The site addressed here, on the KH-like domain of the GTPase Der from Leptothrix cholodnii, poses a problem of mixed chemistry. Its largely helical surface sets tyrosines and aliphatic side chains among glutamates and arginines, so a binder has to cover nonpolar patches while accommodating charges of both signs. The binder is an antibody Fv. All structures and binding outcomes described are computed rather than measured in a laboratory.

Target sequence: RKLPTPQLTRLLLEAVEYQQPKRAGAVRPKLRYAHQGGQNPPIIVIHGNAVEHVTEVYKRYLEARFREHFKLVGTPMRIELRASH

Starting Fv sequence: VH: EVQLVQSGAEVKKPGASVKVSCKASGYTSTSRPTHWVRQAPGQGLEWIGGILPLLDTTKYRQKFQGRVTMTADTSTSTVYMELSSLRSEDTAVYYCARVRPPASKKTNGGALAVWGQGTLVTVSS VL: DVQVTQSPSSLSASVGDRVTITCRSSQSVPKFDGKYYLSWYLHKPGKAPQLLIYEASTRASGVPDRFSGSGSGTDFTLTISSLQPEDFATYYCMQRDPSSLTFGQGTKVEIK

Co-folded model of the target and the binder:
Amino acid sequence: RKLPTPQLTRLLLEAVEYQQPKRAGAVRPKLRYAHQGGQNPPIIVIHGNAVEHVTEVYKRYLEARFREHFKLVGTPMRIELRASH
Amino acid sequence: EVQLVQSGAEVKKPGASVKVSCKASGYTSTSRPTHWVRQAPGQGLEWIGGILPLLDTTKYRQKFQGRVTMTADTSTSTVYMELSSLRSEDTAVYYCARVRPPASKKTNGGALAVWGQGTLVTVSS
Amino acid sequence: DVQVTQSPSSLSASVGDRVTITCRSSQSVPKFDGKYYLSWYLHKPGKAPQLLIYEASTRASGVPDRFSGSGSGTDFTLTISSLQPEDFATYYCMQRDPSSLTFGQGTKVEIK
Repeated sequence: RKLPTPQLTRLLLEAVEYQQPKRAGAVRPKLRYAHQGGQNPPIIVIHGNAVEHVTEVYKRYLEARFREHFKLVGTPMRIELRASH
Repeated sequence: EVQLVQSGAEVKKPGASVKVSCKASGYTSTSRPTHWVRQAPGQGLEWIGGILPLLDTTKYRQKFQGRVTMTADTSTSTVYMELSSLRSEDTAVYYCARVRPPASKKTNGGALAVWGQGTLVTVSS
Repeated sequence: DVQVTQSPSSLSASVGDRVTITCRSSQSVPKFDGKYYLSWYLHKPGKAPQLLIYEASTRASGVPDRFSGSGSGTDFTLTISSLQPEDFATYYCMQRDPSSLTFGQGTKVEIK
């Protein structure tokens, strides 16, 4: 299944707008955009700053939002965070 | 579809607390907030606060800060709103409401699409 | 804090009338991806509120096309093009902000 990049980024930013990732000391992770990096299973690649500080529970929050929207319930899906420049 | 079923009516004295439950059935989501809204007699709708169960985060209207606590039990798909130090002006119908998961390509802008049936709380001496 | 004011507070109308209700926010209503976080609800005694319009102008599923929403910035309007017997109710706009939801005070639409 193909997941359109503009729609993935909109979903990411909507989820972050409701609730931002927790701060890690003086730094707060900033998530900028998302695209699909694979199909079997779907991999959603999220680019941003300080992404190594995003908690596992926050990753599960993002996964839940994506699964809900794309109806991937019961289908394996992974989120992969990458630092951007 | 999601249905929200709330606990039954309650009668309380001033100074007491009340805890109202809101159980979701059908498709349920812990990644979307559940909000609480009340309407006192002769008054409009008033937002009290909301909870996002997956992240265990709460947001309360400043007016209720310190008197309201919202919690969630994800194993039973139930959220709770507890209001303490009750006054006569807290007499109201209390509603839980949720943002429904969007259809495929649409978002709903945070609008409250699904509502519980309401719980009457009467505070009288 | 944000204040949301509706006009009028009440009105009397007959079946078939065109009804216009305004919603004015003390601050620009937040928007995301070009869509305002502004919604409209219908509320009748003894029933739960019902979502009519979201994102300022999008009708919710099952809502008749006689209901329409418009506006931008701080000023928004709900229009009922031809009032029906089931439309006598109180109407609310609601603004969503990052940390809060704010309802207008309501507009009661009564039968003349």

Binder residues carry the prefix H: or L: for the heavy or light chain, and target residues have no prefix. Numbering is sequential along each chain, not by an antibody scheme. In the starting model, CDR-H1 lies against Tyr18, Arg65 and Glu68, CDR-H2 covers the area around Gln19 and Tyr61, and CDR-H3 reaches Gln7, Glu14 and His69. The light chain meets the helical stretch from Arg10 to Glu17.

The first design introduces L:Y37R in CDR-L1, and its predicted binding is better than that of the starting Fv. L:Tyr37 only grazes Glu14 and Glu17, whereas the arginine forms a salt bridge with Glu17, and L:Phe32 also comes to rest against that glutamate. A flexible polar side chain probably suits this acidic spot better than an aromatic ring, although the gain need not come from the charge itself. The mutation is carried forward.

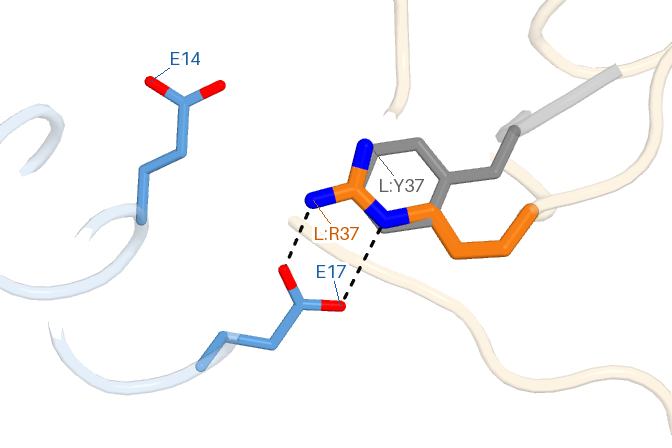
L:Y37R beside Glu14 and Glu17, with the old side chain in gray, the new one in orange and target residues in blue. Only one of the repeated predictions is pictured each time, with dashes for its possible hydrogen bonds; the text goes by what most predictions agree on, which may be fewer bonds.

The next design combines H:L54D with L:D33W, and according to the model the pair likely diminishes binding greatly. Beforehand, H:Leu54 lies against Tyr61 and L:Asp33 makes marginal contact with Arg10. The variant cannot be placed reliably on the target, so its contacts are unknown. A carboxylate may be ill suited to the ring of Tyr61, or a bulky indole to the surroundings of Arg10, but the two effects cannot be separated. Neither mutation is kept.

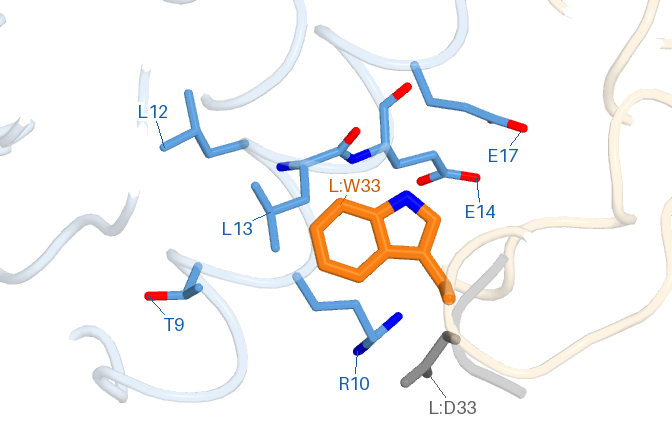
L:D33W near Arg10, Leu13, Glu14 and Glu17, with the variant laid onto the earlier design's pose.

Carrying L:F32Y in CDR-L1, the binder is predicted to underperform the best design so far. Both rings contact Leu13, Glu14 and Glu17, and the tyrosine adds hydrogen bonds to the backbone of Arg10, Leu13 and Glu14. The contacts alone therefore do not explain the decline. One possibility is that a helical backbone, already hydrogen-bonded internally, does not repay the cost of stripping water from the hydroxyl. Phenylalanine stays.

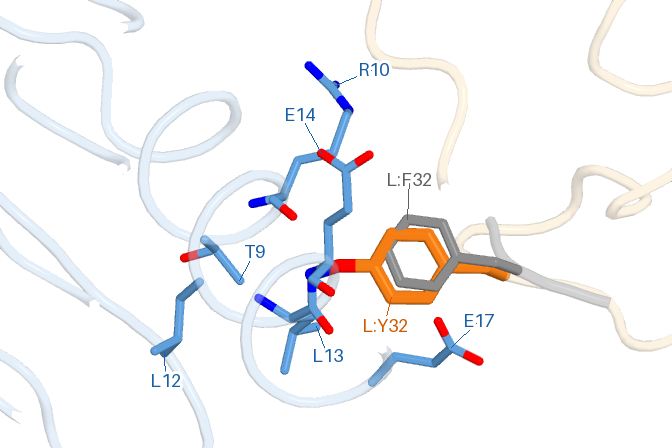
L:F32Y with target residues including Arg10, Leu13, Glu14 and Glu17.

With H:L55I in CDR-H2, the modelled grip on the target loosens. H:Leu55 sits among Gln19, Val57, Tyr58 and Tyr61. Isoleucine loses Tyr58 while keeping the others, and a contact gained between H:Thr57 and Gln19 does not compensate. Because the two side chains are isomers, shape is the likely cause: leucine branches farther from the backbone and appears to fill this patch more fully. Leucine is retained.

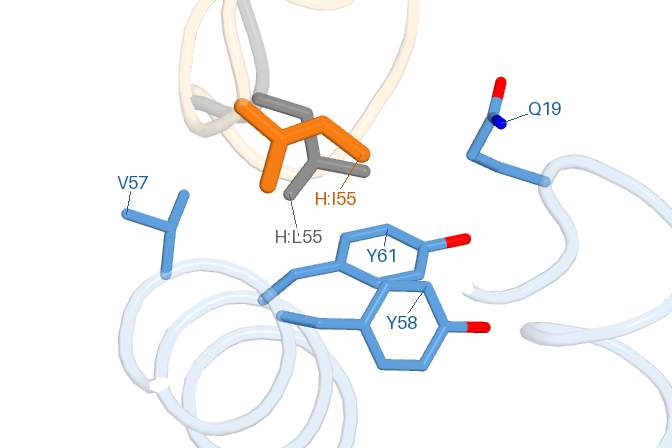
H:L55I among Gln19, Val57, Tyr58 and Tyr61.

The H:R32Y design, altered in CDR-H1, is computed to bind about as well as the best design so far. H:Arg32 forms a salt bridge with Glu68 but also lies near the positive charge of Arg65. Tyrosine gives up both the attraction and the repulsion, and rests against Tyr18 and Arg65. Elsewhere H:Thr57 gains contact with Gln19, while H:Tyr27 parts from Glu68 and H:Leu52 from Tyr18. These changes seem to cancel, and the design is not adopted.

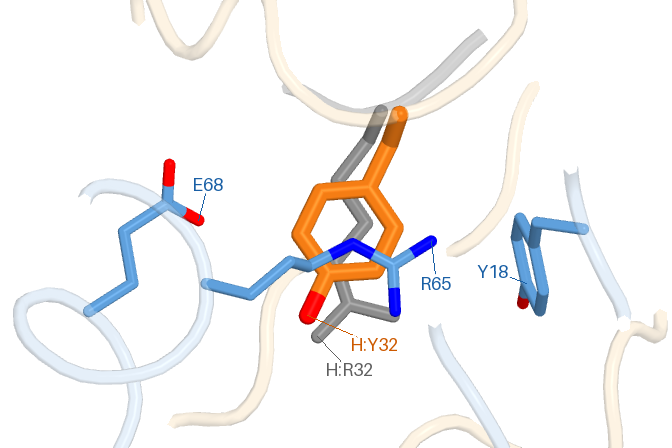
H:R32Y with Tyr18, Arg65 and Glu68.

The model indicates that H:Y27D, also in CDR-H1, likely weakens binding. H:Tyr27 lies against Glu68 and forms a hydrogen bond with it, whereas aspartate holds no lasting contact with the target. The short acidic side chain presumably cannot replace the ring's reach, and would be repelled by the glutamate if it came close. H:Thr57 again picks up Gln19 without offsetting the loss, and the mutation is dropped.

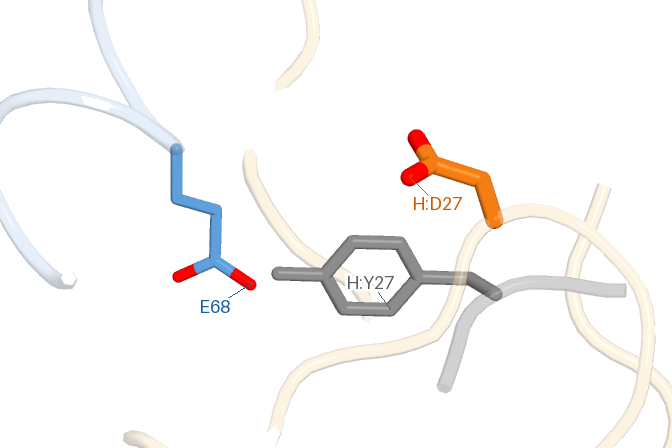
H:Y27D and the target's Glu68.

A binder carrying both H:R32Y and H:L54I is predicted to outperform the best design so far. H:Tyr32 replaces the arginine's mixed electrostatics with packing against Arg65 and Glu68, and H:Ile54 contacts Tyr61 as the leucine does. In CDR-H3, H:Pro102 gains a backbone hydrogen bond to His69 and H:Thr107 meets Arg10. Since H:R32Y alone is neutral in the same background, the isoleucine appears to be needed for the gain, either by itself or in concert with the tyrosine. Its more constrained, β-branched side chain may fit Tyr61 better, though its contact partner is unchanged. Both mutations are carried forward.

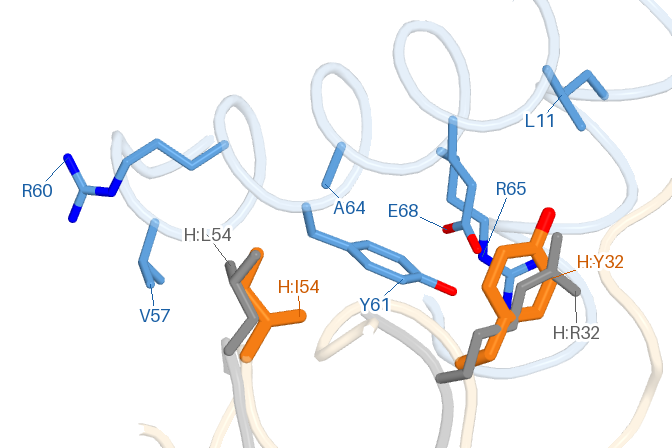
H:L54I and H:R32Y with target residues including Tyr61, Ala64, Arg65 and Glu68.

With L:D97S in CDR-L3, the predicted grip neither tightens nor loosens. Neither aspartate nor serine engages the target consistently, which probably explains why removing the charge matters so little. The contact between H:Thr107 and Arg10 lapses at no evident cost. Aspartate stays.

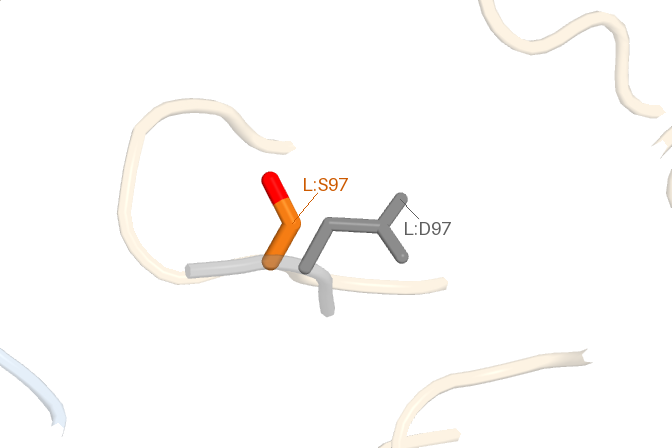
L:D97S, with no target residue close enough to be drawn.

Set against the best design so far, H:T107N in CDR-H3 is judged equivalent in computed binding. The threonine's packing against Arg10 gives way to a hydrogen bond between asparagine and Glu14. Meanwhile H:Pro102 and H:Ser104 lose their backbone hydrogen bonds to His69, so the loop seems to trade one attachment for another. The mutation is not kept.

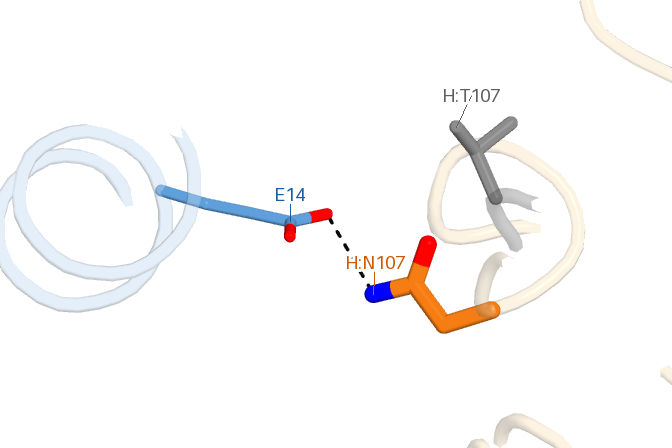
H:T107N near Glu14, with the old binder laid onto the new pose.

By the model's account, L:F32L likely has no appreciable effect on binding. Here the phenylalanine spans Arg10, Leu13, Glu14 and Glu17, while leucine reaches only Leu13 and Glu14. The hydrogen bond from H:Pro102 to His69 and the contact of H:Thr107 with Arg10 also disappear. Nonpolar cover over the middle of this patch may be sufficient, with aromaticity adding little. The best design so far is unchanged.

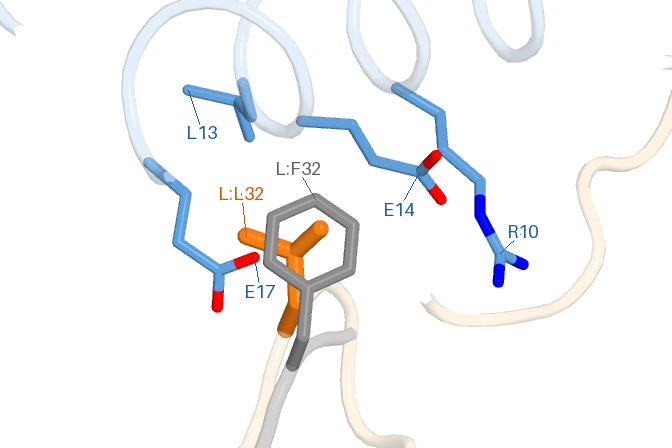
L:F32L with Arg10, Leu13, Glu14 and Glu17.

The binder bearing H:P33Y in CDR-H1 is expected to surpass the best design so far. Proline contacts only Tyr18. Tyrosine keeps that packing, adds a backbone hydrogen bond to Tyr18, and extends to Gln19, which it both touches and hydrogen-bonds. Other residues adjust: H:Tyr32 gains Tyr18 and leaves Glu68, H:Leu52 meets Gln19, and H:Lys105 meets His69, while H:Ser31 loses its contact with Ala64 and its backbone hydrogen bond to Arg65. The benefit plausibly comes from a larger side chain able to make both polar and nonpolar contacts, together with a backbone freed from the proline ring. The mutation is carried forward.

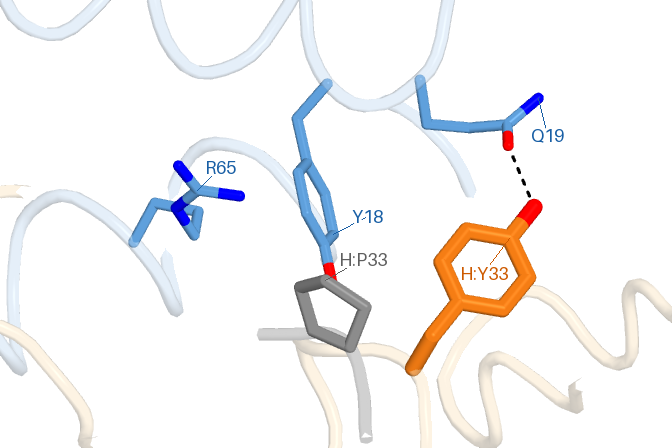
H:P33Y with Tyr18, Gln19 and Arg65.

When L:F32L is applied to this new background, the modelled grip is about the same. Phenylalanine now lies against Leu13, Glu14 and Glu17, and leucine retains the glutamates but not Leu13. Leucine thus keeps different neighbours in the two backgrounds with the same result, suggesting that nonpolar character counts for more here than an exact set of contacts. Phenylalanine remains in place.

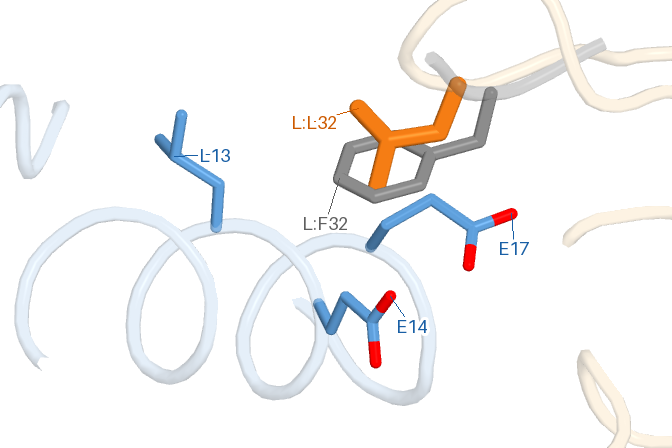
L:F32L with Leu13, Glu14 and Glu17.

The H:T30I design is judged level with the best design so far in predicted binding. H:Thr30, in CDR-H1, has no persistent partner on the target, and isoleucine merely brushes Glu68, while H:Lys105 loses touch with His69. The position appears too peripheral for the extra nonpolar surface to be buried usefully. Threonine stays.

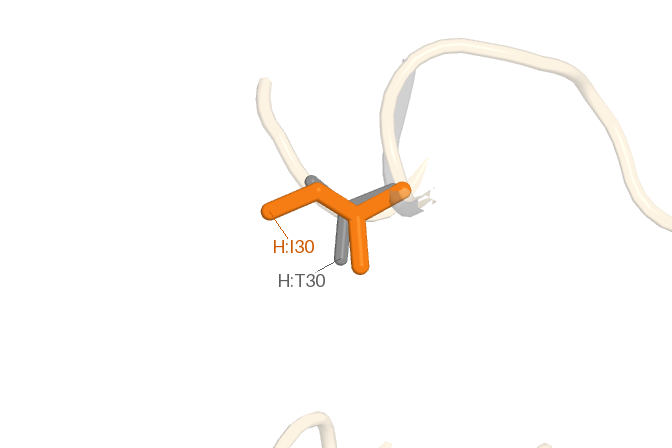
H:T30I, with no target residue near enough to be drawn.

The calculations suggest that H:T57E in CDR-H2 likely leaves binding unchanged. Threonine makes only glancing contact with Gln19, and glutamate is similarly tenuous against Gln19 and Lys22. Although the lysine offers an opposite charge, no salt bridge forms, perhaps because both groups remain well solvated. The mutation is not adopted.

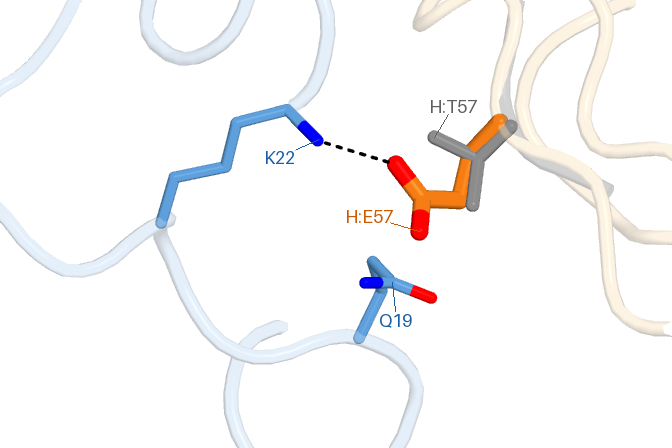
H:T57E near Gln19 and Lys22.

Carrying H:L55R, the binder is predicted to fall far short of the best design so far. The leucine's contacts with Gln19, Val57, Tyr58 and Tyr61 are lost, and the Fv adopts a different pose. In it, the arginine lies against the target's own Thr9, Arg32 and Tyr33 and hydrogen-bonds to the backbone of that Arg32. The largely nonpolar patch probably cannot accommodate a long charged side chain, so the new contacts are best read as a sign of displacement. Leucine is kept.

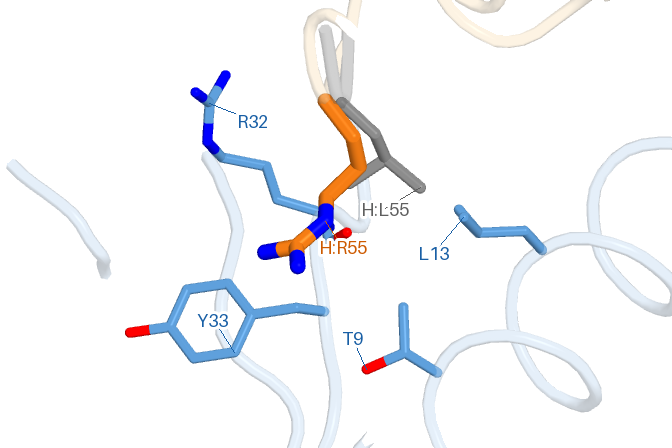
H:L55R with the target's Thr9, Leu13, Arg32 and Tyr33, with the old binder laid onto the new pose.

With L:R37Q, the computed grip is neither tighter nor looser. Glutamine forfeits the salt bridge to Glu17 and finds no stable partner, while H:Ser31 regains its backbone hydrogen bond to Arg65. That bond may compensate, or the salt bridge may be dispensable because L:Arg96 also pairs with Glu17. The earlier benefit of L:Y37R could therefore owe as much to removing tyrosine as to adding charge, although the backgrounds differ. Arginine is retained.

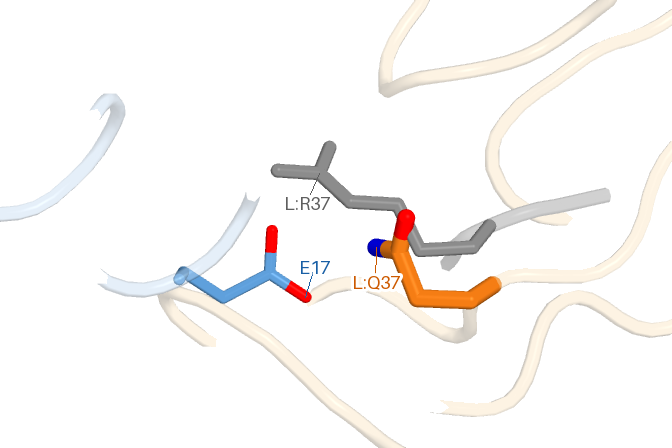
L:R37Q and the target's Glu17.

The best design overall carries H:R32Y, H:P33Y, H:L54I and L:Y37R. It is predicted to bind far better than the starting Fv, and its interface is modelled with confidence.

Final Fv sequence: VH: EVQLVQSGAEVKKPGASVKVSCKASGYTSTSYYTHWVRQAPGQGLEWIGGILPILDTTKYRQKFQGRVTMTADTSTSTVYMELSSLRSEDTAVYYCARVRPPASKKTNGGALAVWGQGTLVTVSS VL: DVQVTQSPSSLSASVGDRVTITCRSSQSVPKFDGKYRLSWYLHKPGKAPQLLIYEASTRASGVPDRFSGSGSGTDFTLTISSLQPEDFATYYCMQRDPSSLTFGQGTKVEIK

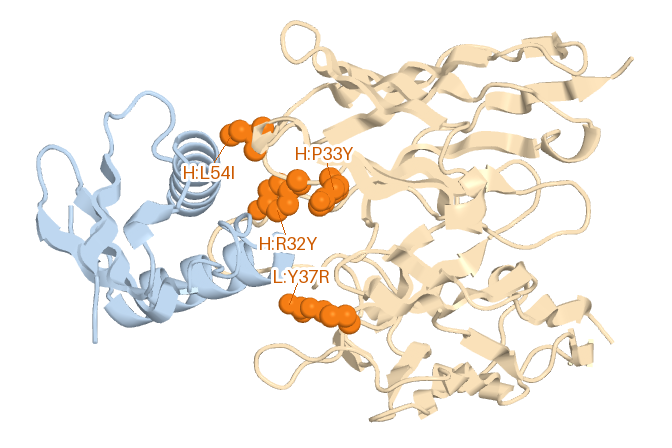
The whole final complex, with the target in pale blue, the binder in pale orange and the side chains that differ from the start as orange spheres.

The predictions favor a binder that covers Tyr18, Gln19 and Tyr61 with closely fitting, uncharged side chains. H:Leu55 is preferred in the patch bounded by Gln19, Val57, Tyr58 and Tyr61, where even isoleucine fares worse. Beside it, H:Ile54 is favored against Tyr61, at least with H:Tyr32 lying against Tyr18 and Arg65. H:Tyr33 supplies both a ring and hydrogen bonds to Tyr18 and Gln19. Glu68 is served by the ring of H:Tyr27 and by hydrogen bonds from H:Ser29 and H:Ser31. On the light chain, the models favor a nonpolar side chain at L:32, either phenylalanine or leucine, and a flexible polar one at L:37, either arginine or glutamine, with L:Arg96 pairing with Glu17.

The predictions argue against arginine at H:55, aspartate at H:27, an added hydroxyl at L:32, and the combination of H:L54D with L:D33W. They are indifferent to the substitutions tried at H:30, H:57, H:107 and L:97. On this surface, an extra hydrogen bond or salt bridge does not reliably improve predicted binding, and the models respond more consistently to how side chains fit around the target's tyrosines.